Side-chain replacements in a minibinder against a PTS EIIA domain

The starting design is a 64-residue minibinder that lays its first and third helices against a PTS EIIA type-2 domain-containing protein from Calditerrivibrio nitroreducens. All structures and binding outcomes here are predictions, with no measurements behind them.

Target sequence: MQKIFDDPKTILVIEEDFEKSQLIRKVVEYAHAINIIEDIEATYNAVIKRESMCSTAIGDGVAIPHAKLPFVVGVNIIFCYLPNGVDFDAVDHNKVRYLFLILSQEKETTLHLKALAAISKLIKNTSFINQLNGEMEPMRIHSILKECWGQVL

Starting binder: MDEVREAKRFLLEFFKEFDEKDGEVIKQMEIYLERILRNEDEEEAYDEMEDAIFEFLKYRNRRR

Predicted starting complex, target first:
Amino acid sequence: MQKIFDDPKTILVIEEDFEKSQLIRKVVEYAHAINIIEDIEATYNAVIKRESMCSTAIGDGVAIPHAKLPFVVGVNIIFCYLPNGVDFDAVDHNKVRYLFLILSQEKETTLHLKALAAISKLIKNTSFINQLNGEMEPMRIHSILKECWGQVL
Amino acid sequence: MDEVREAKRFLLEFFKEFDEKDGEVIKQMEIYLERILRNEDEEEAYDEMEDAIFEFLKYRNRRR
């Protein structure tokens, strides 16, 4: 858990206007580019399958798309900042600006749940969103996120 | 099934950290999690626990 945001490559900023499924594909492709996954299509399909059951947008601009996969090592999270917002079928009708993609080894079920809980605490119990304040620089975002992540572990 | 029970205990502590209104939401979550423990399929049990997290978070953030 403590190592999840050690690598600043886990921070992504996307300014382009994507539809929901296109955005998920872009973040999955990025996960491949940073060696979290080897199979883009299997990963994308798993995330979309879960998302299609009900939106993972929890309100206030946050979404947590995810999948459990046999070929993933451990639990991995990519934080994606979307300064222009993306429609994510949120019940509060807010566009999503803060996206956490979780890709977990299928047997890491308890750690996967703990990662979901930690993200929830990050959003609700720290000043993370306020400290971001529209910051666009990935290295600065990473510094803020890593500090706040340490507070909820 | 011991790991599933540990996950249930973890989730109950997690929900209690967000209980700002009353104990009724926590009570309903406990009943729901206890029902999940009767599921012999561990993967389904974990999927249901995940759904409980999302339903709880959406409930607290819902705007009407």

On binder helix 1, Phe10, Phe14 and Phe18 line a target helix from Lys114 to Lys124. On helix 3, Phe54 sits in a pocket formed by target Thr56, Ile58, Ile64, His66 and Leu116. Each round alters the incumbent, the best design so far. Residues belong to the binder unless marked as the target's.

1. What do Met49 to Asp and Leu57 to Asp do? Result: The modelled interaction gets much weaker. Met49 originally touches target Leu113, and Leu57 meets target Ile58 and Ser120. The variant cannot be placed reliably, perhaps because carboxylates suit these largely nonpolar surfaces poorly.

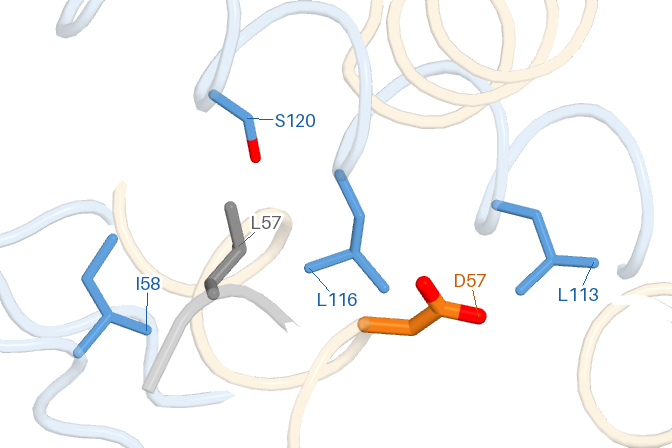
Leu57 to Asp, overlaid on the earlier pose, with the old side chain gray, the new one orange and target Ile58, Leu113, Leu116 and Ser120 blue. Throughout, dashed lines are the polar contacts of just the one model drawn; the discussion ignores those that don't recur across predictions.

2. How do Phe54 to Trp and Leu57 to Lys fare? Result: They are predicted to weaken binding greatly. Both original side chains touch target Ile58, and no dependable binding arrangement emerges without them. Extra bulk in the pocket, a charge beside it, or both may be responsible.

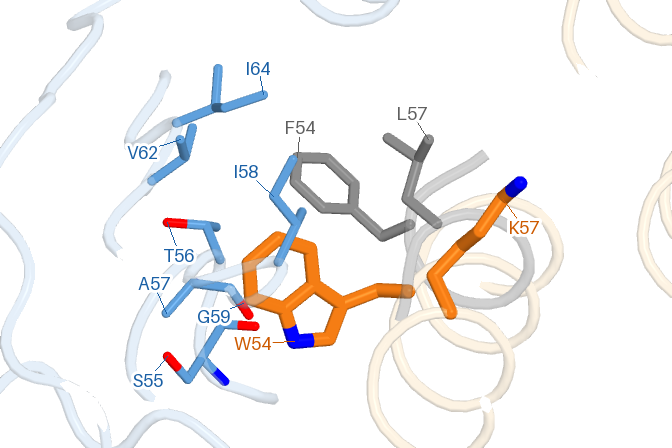
Phe54 to Trp and Leu57 to Lys, overlaid on the earlier pose near target Thr56, Ile58 and Ile64.

3. What about Tyr46 to Phe? Result: The modelled interaction gets stronger, and the replacement is kept. This helix 3 ring loses its hydrogen bond to target Thr110 but stays against target Thr109 and Leu113, suggesting that the site values the ring over the hydroxyl.

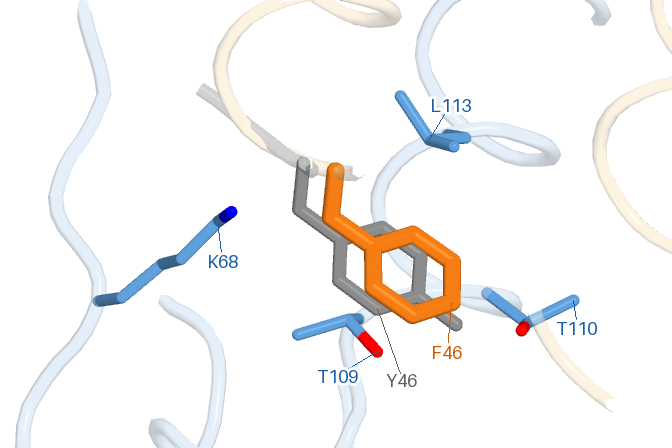
Tyr46 to Phe beside target Thr109, Thr110 and Leu113.

4. What follows from Ala7 to Asn? Result: Binding is predicted to weaken. On helix 1, alanine only grazes target Thr110 and Leu113, whereas asparagine rests against both and hydrogen-bonds to the threonine. These added contacts do not explain the decline.

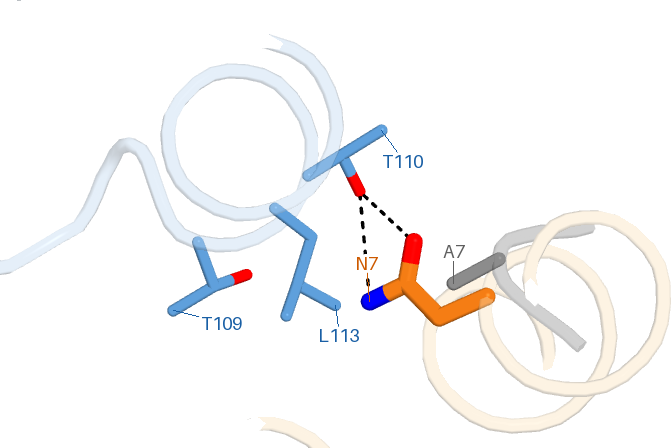
Ala7 to Asn near target Thr109, Thr110 and Leu113.

5. What happens with Phe10 to Met and Glu17 to Asp? Result: The modelled interaction gets weaker. Position 10 shifts from target Lys114 and Ala117 to target Leu113 and Lys114. Position 17 keeps its salt bridge to target Lys121, but Phe18 loses that lysine, and Arg64 its bridge to target Asp60. Neither replacement can be singled out.

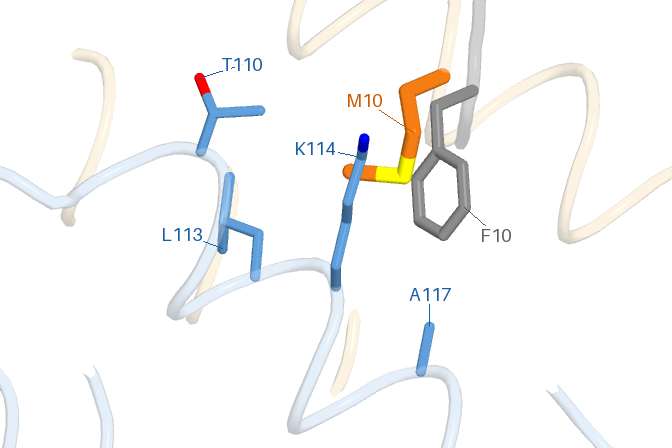
Phe10 to Met with target Leu113, Lys114 and Ala117.

6. And Ala7 to Lys with Phe54 to Tyr? Result: Predicted binding weakens sharply. Lys7 hydrogen-bonds to target Thr109, while Tyr54 keeps the pocket contacts and adds hydrogen bonds to the target's His66 and Ile64 backbone. Asp51 takes over from Glu50 in pairing with target Arg50. Burying polar groups may cost more than the new bonds repay.

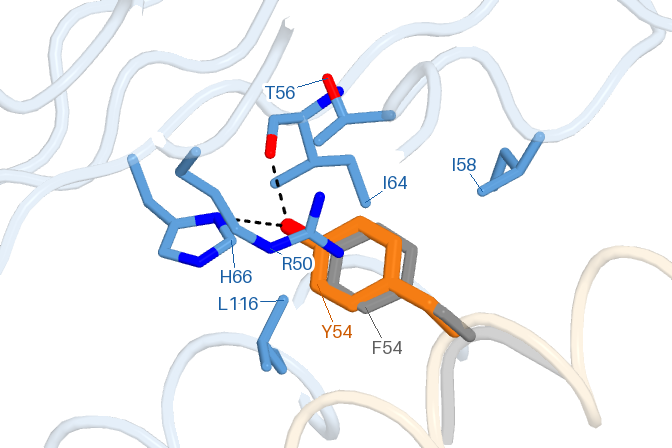
Phe54 to Tyr among target Thr56, Ile58, Ile64, His66 and Leu116.

7. What do Ile53 to Phe and Arg62 to Leu do? Result: They are predicted to strengthen binding, and both enter the incumbent. Position 53 keeps target Leu116 and trades target Leu113 for Ala117. Near the end of helix 3, Leu62 settles against target Val91, which arginine only skims. Better nonpolar coverage is a plausible cause, although Met49 loses target Leu113.

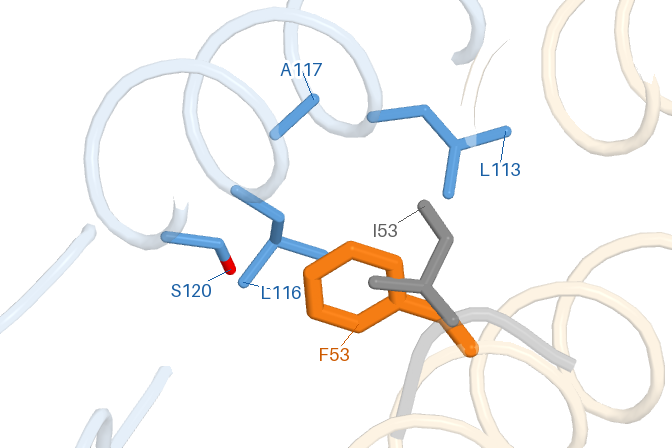
Ile53 to Phe beside target Leu113, Leu116 and Ala117.

8. How do Phe10 to Val and Phe14 to Tyr fare? Result: The modelled interaction gets far weaker. Val10 retains target Lys114 but not Ala117. Tyr14 keeps the old ring's contacts and hydrogen-bonds to target Ser120, while Phe18 loses its packing against target Lys124 and Phe46 against target Leu113. The pair may disturb how both helices sit.

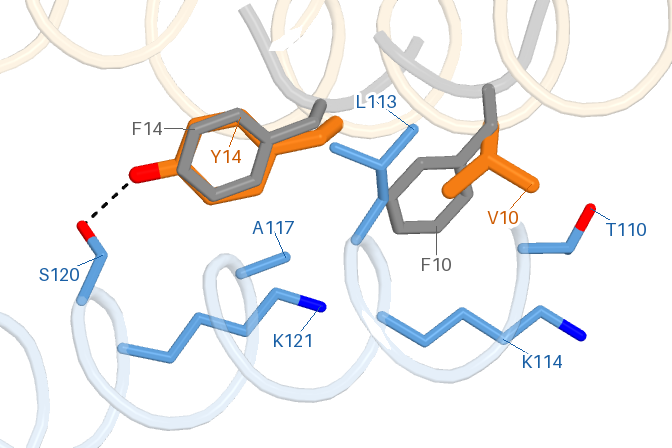
Phe14 to Tyr and Phe10 to Val along target Lys114, Ala117, Ser120 and Lys121.

9. What comes of Asp51 to Ala, Phe53 to Ile and Phe54 to Gln? Result: Much weaker binding is predicted. The replacements remove an acid paired with target Arg50 and two rings touching target Leu116. The variant's placement is too uncertain to reveal new contacts or apportion blame.

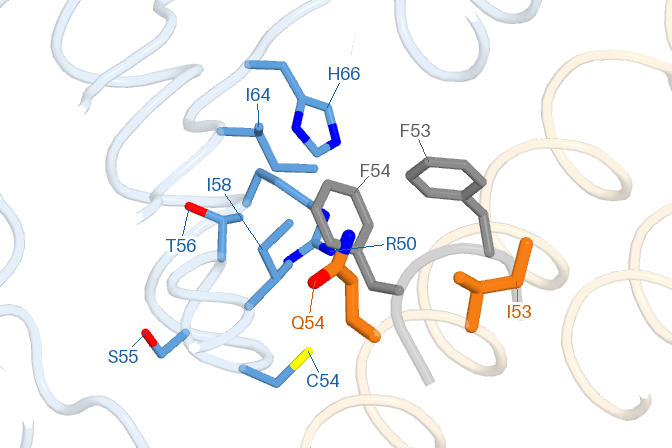
Phe54 to Gln and Phe53 to Ile near target Thr56, Ile58, Ile64 and His66.

10. What about Phe10 to Met with Phe46 to Asn? Result: The modelled interaction weakens greatly. Met10 loses target Ala117. Asn46 hydrogen-bonds to target Thr109 but gives up target Leu113, which Met49 now touches. The smaller side chains probably cover this target helix less well.

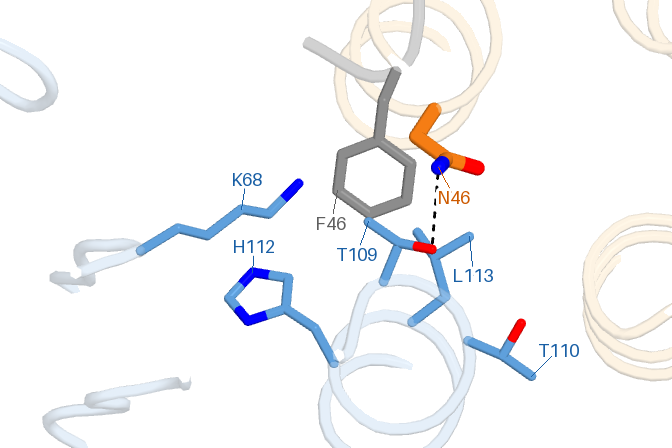
Phe46 to Asn with target Thr109, His112 and Leu113.

11. What does Leu57 to Ala do? Result: It is predicted to weaken binding. Alanine still reaches target Ile58 but leaves target Ser120 to Phe53. Leucine's nonpolar bulk appears useful beside the pocket.

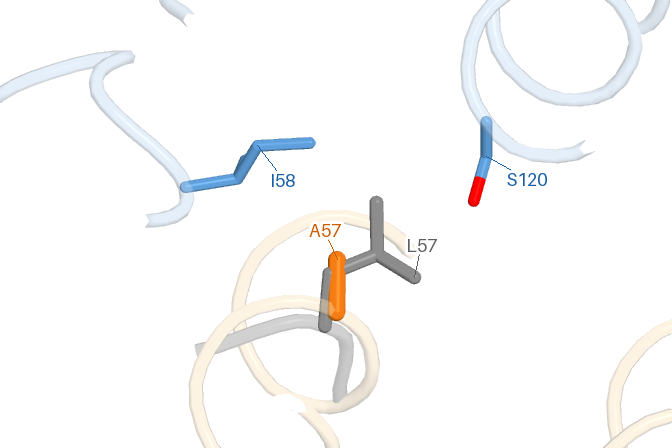
Leu57 to Ala beside target Ile58 and Ser120.

12. How does Phe14 to Trp fare? Result: The modelled interaction gets weaker. Tryptophan keeps target Ala117, Ser120 and Lys121 and adds a hydrogen bond to the serine. The contacts offer no clear explanation, though together with round 8 this hints that a plain phenyl ring fits best.

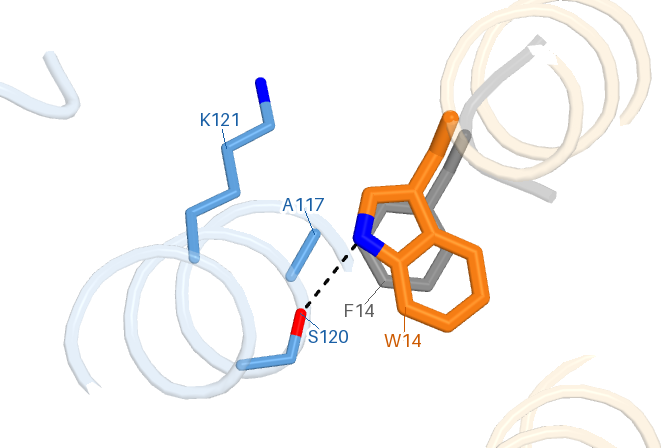
Phe14 to Trp against target Ala117, Ser120 and Lys121.

13. And Leu57 to Arg? Result: Predicted binding becomes far weaker. Where leucine rests against target Ile58 and Ser120, arginine leaves the binder without a trustworthy placement. Charge here seems more disruptive than simply shortening the side chain.

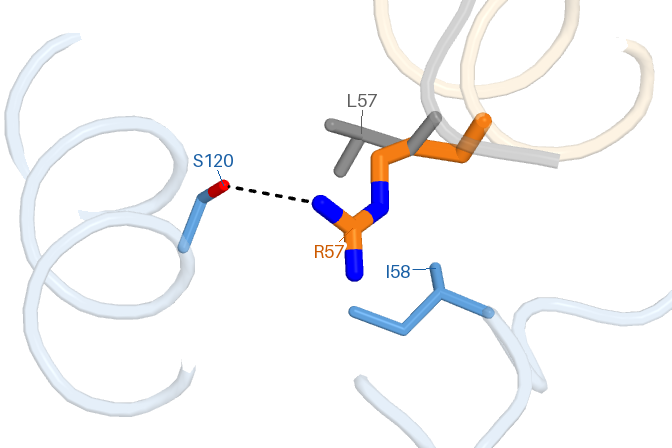
Leu57 to Arg near target Ile58 and Ser120.

14. What follows from Phe46 to Glu? Result: The modelled interaction weakens. Like asparagine, glutamate hydrogen-bonds to target Thr109 and loses target Leu113. Farther along, Phe54 loses target Ile64 and Leu62 loses target Val91, so the ring at position 46 may help seat all of helix 3.

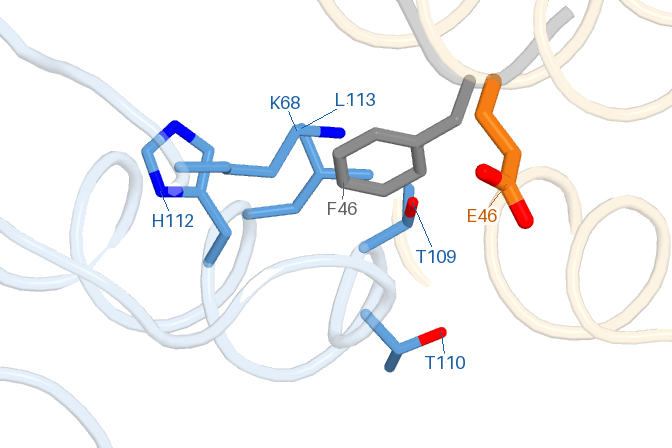
Phe46 to Glu with target Lys68, Thr109 and Leu113.

15. What happens with Ala7 to Asn and Glu50 to Val? Result: Binding is predicted to strengthen, and both are carried forward. Asn7 hydrogen-bonds to target Thr109 and Thr110 and leans on target Leu113. Val50 gives up glutamate's hydrogen bonds to target His66 and His112 but lies against target His66 and Leu116. Since Asn7 alone is unfavorable in round 4, valine may drive the gain, though the incumbent has changed in between.

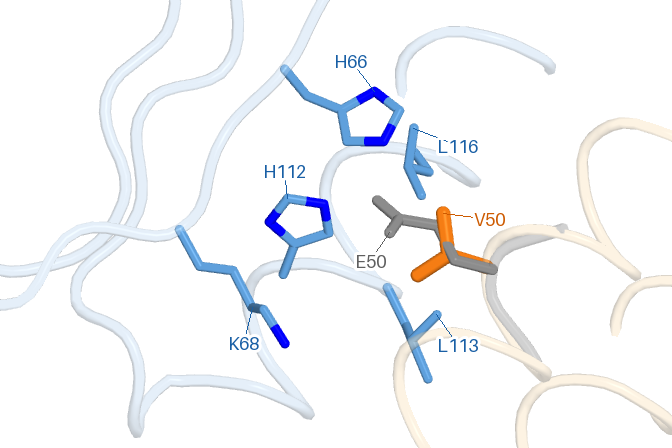
Glu50 to Val beside target His66, His112 and Leu116.

16. What comes of Glu6 to Lys, Arg38 to Glu and Asn61 to Thr? Result: The modelled interaction gets stronger, and all three stay. Lys6 gains contact with target Thr110, while position 38, on helix 2, still has no lasting target contact. Thr61 swaps a hydrogen bond to target Asp60 for one to the target's Ile58 backbone and touches target Val91 and Asp92. Their separate contributions are unresolved.

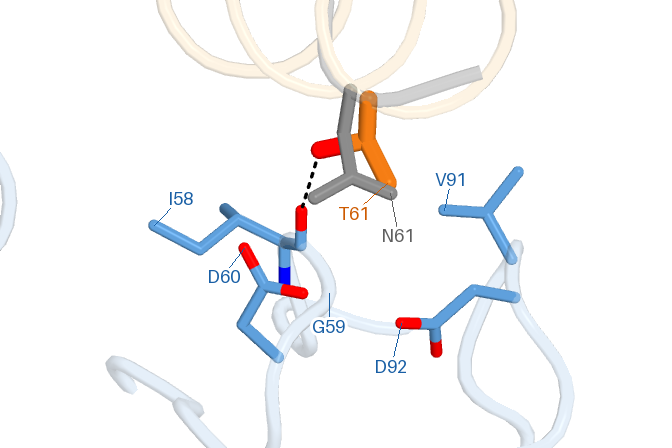
Asn61 to Thr among target Ile58, Asp60, Val91 and Asp92.

17. What does Phe18 to Met do? Result: Predicted binding is essentially unchanged, so the incumbent stands. Methionine loses target Ser120 and Lys121 but preserves the packing and backbone hydrogen bond with target Lys124, which may be what matters here.

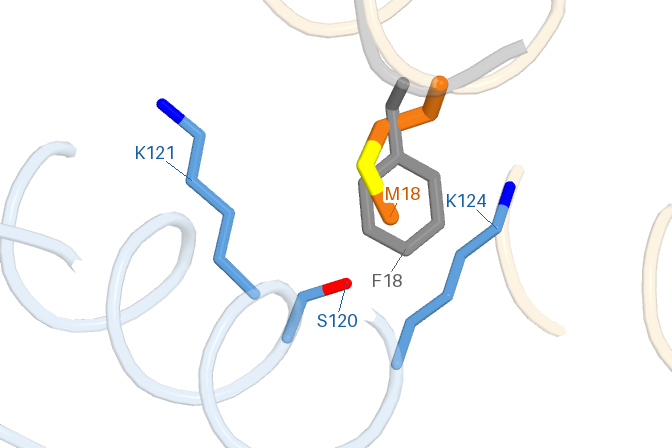
Phe18 to Met near target Ser120, Lys121 and Lys124.

18. How do Phe10 to Val and Val25 to Leu fare? Result: They are predicted to strengthen binding and join the incumbent. Val10 keeps target Lys114 while losing target Leu113 and Ala117, and Asn7 gains packing against target Thr109. Position 25, on helix 2, has no persistent target contact either way. The contacts do not clearly explain the gain, but it casts suspicion on Tyr14 in round 8.

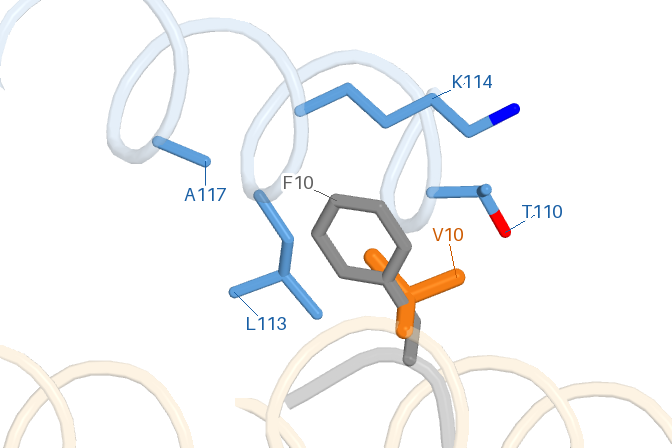
Phe10 to Val with target Leu113, Lys114 and Ala117.

19. What about Asn7 to Leu, Phe53 to Tyr and Phe54 to Ser? Result: The modelled interaction gets much weaker. The amide bonded to target Thr109 and Thr110 disappears, the ring on target Leu116 gains a hydroxyl, and the pocket loses its phenyl group. No reliable complex emerges, and any of these could contribute.

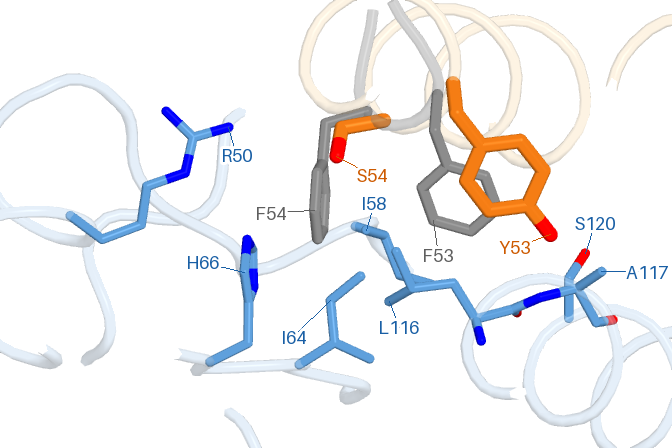
Phe54 to Ser and Phe53 to Tyr near target Ile58, Ile64, His66 and Leu116.

The best design comes from round 18 and is predicted to bind far more strongly than the start, with a confidently modelled interface. It carries Lys6, Asn7, Val10, Leu25, Glu38, Phe46, Val50, Phe53, Thr61 and Leu62.

Final binder: MDEVRKNKRVLLEFFKEFDEKDGELIKQMEIYLERILENEDEEEAFDEMVDAFFEFLKYRTLRR

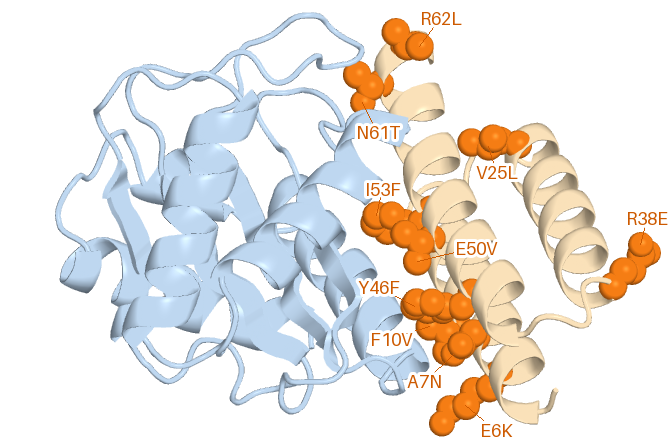
The final complex, with the target pale blue, the binder pale orange and side chains that differ from the start as orange spheres.

What does this target want from a binder? The predictions favor a nonpolar face on helix 3: Phe46 against target Thr109 and Leu113, Val50 and Phe53 over target Leu116, Phe54 in the pocket, Leu57 on target Ile58 and Leu62 on target Val91. Every variant lacking Phe54 fares much worse, though none changes it alone. On helix 1, they favor phenylalanine at position 14, while position 18 tolerates methionine and position 10 can take valine, at least alongside Leu25.

Around this core, the favored design has hydrogen bonds from Asn7 and Thr61, and pairs Glu17, Asp47 and Asp51 with target Lys121, Lys68 and Arg50, respectively. The predictions argue against charge or lost bulk at position 57, polar side chains at 46, and exchanging a well-seated phenylalanine for an extra hydrogen bond.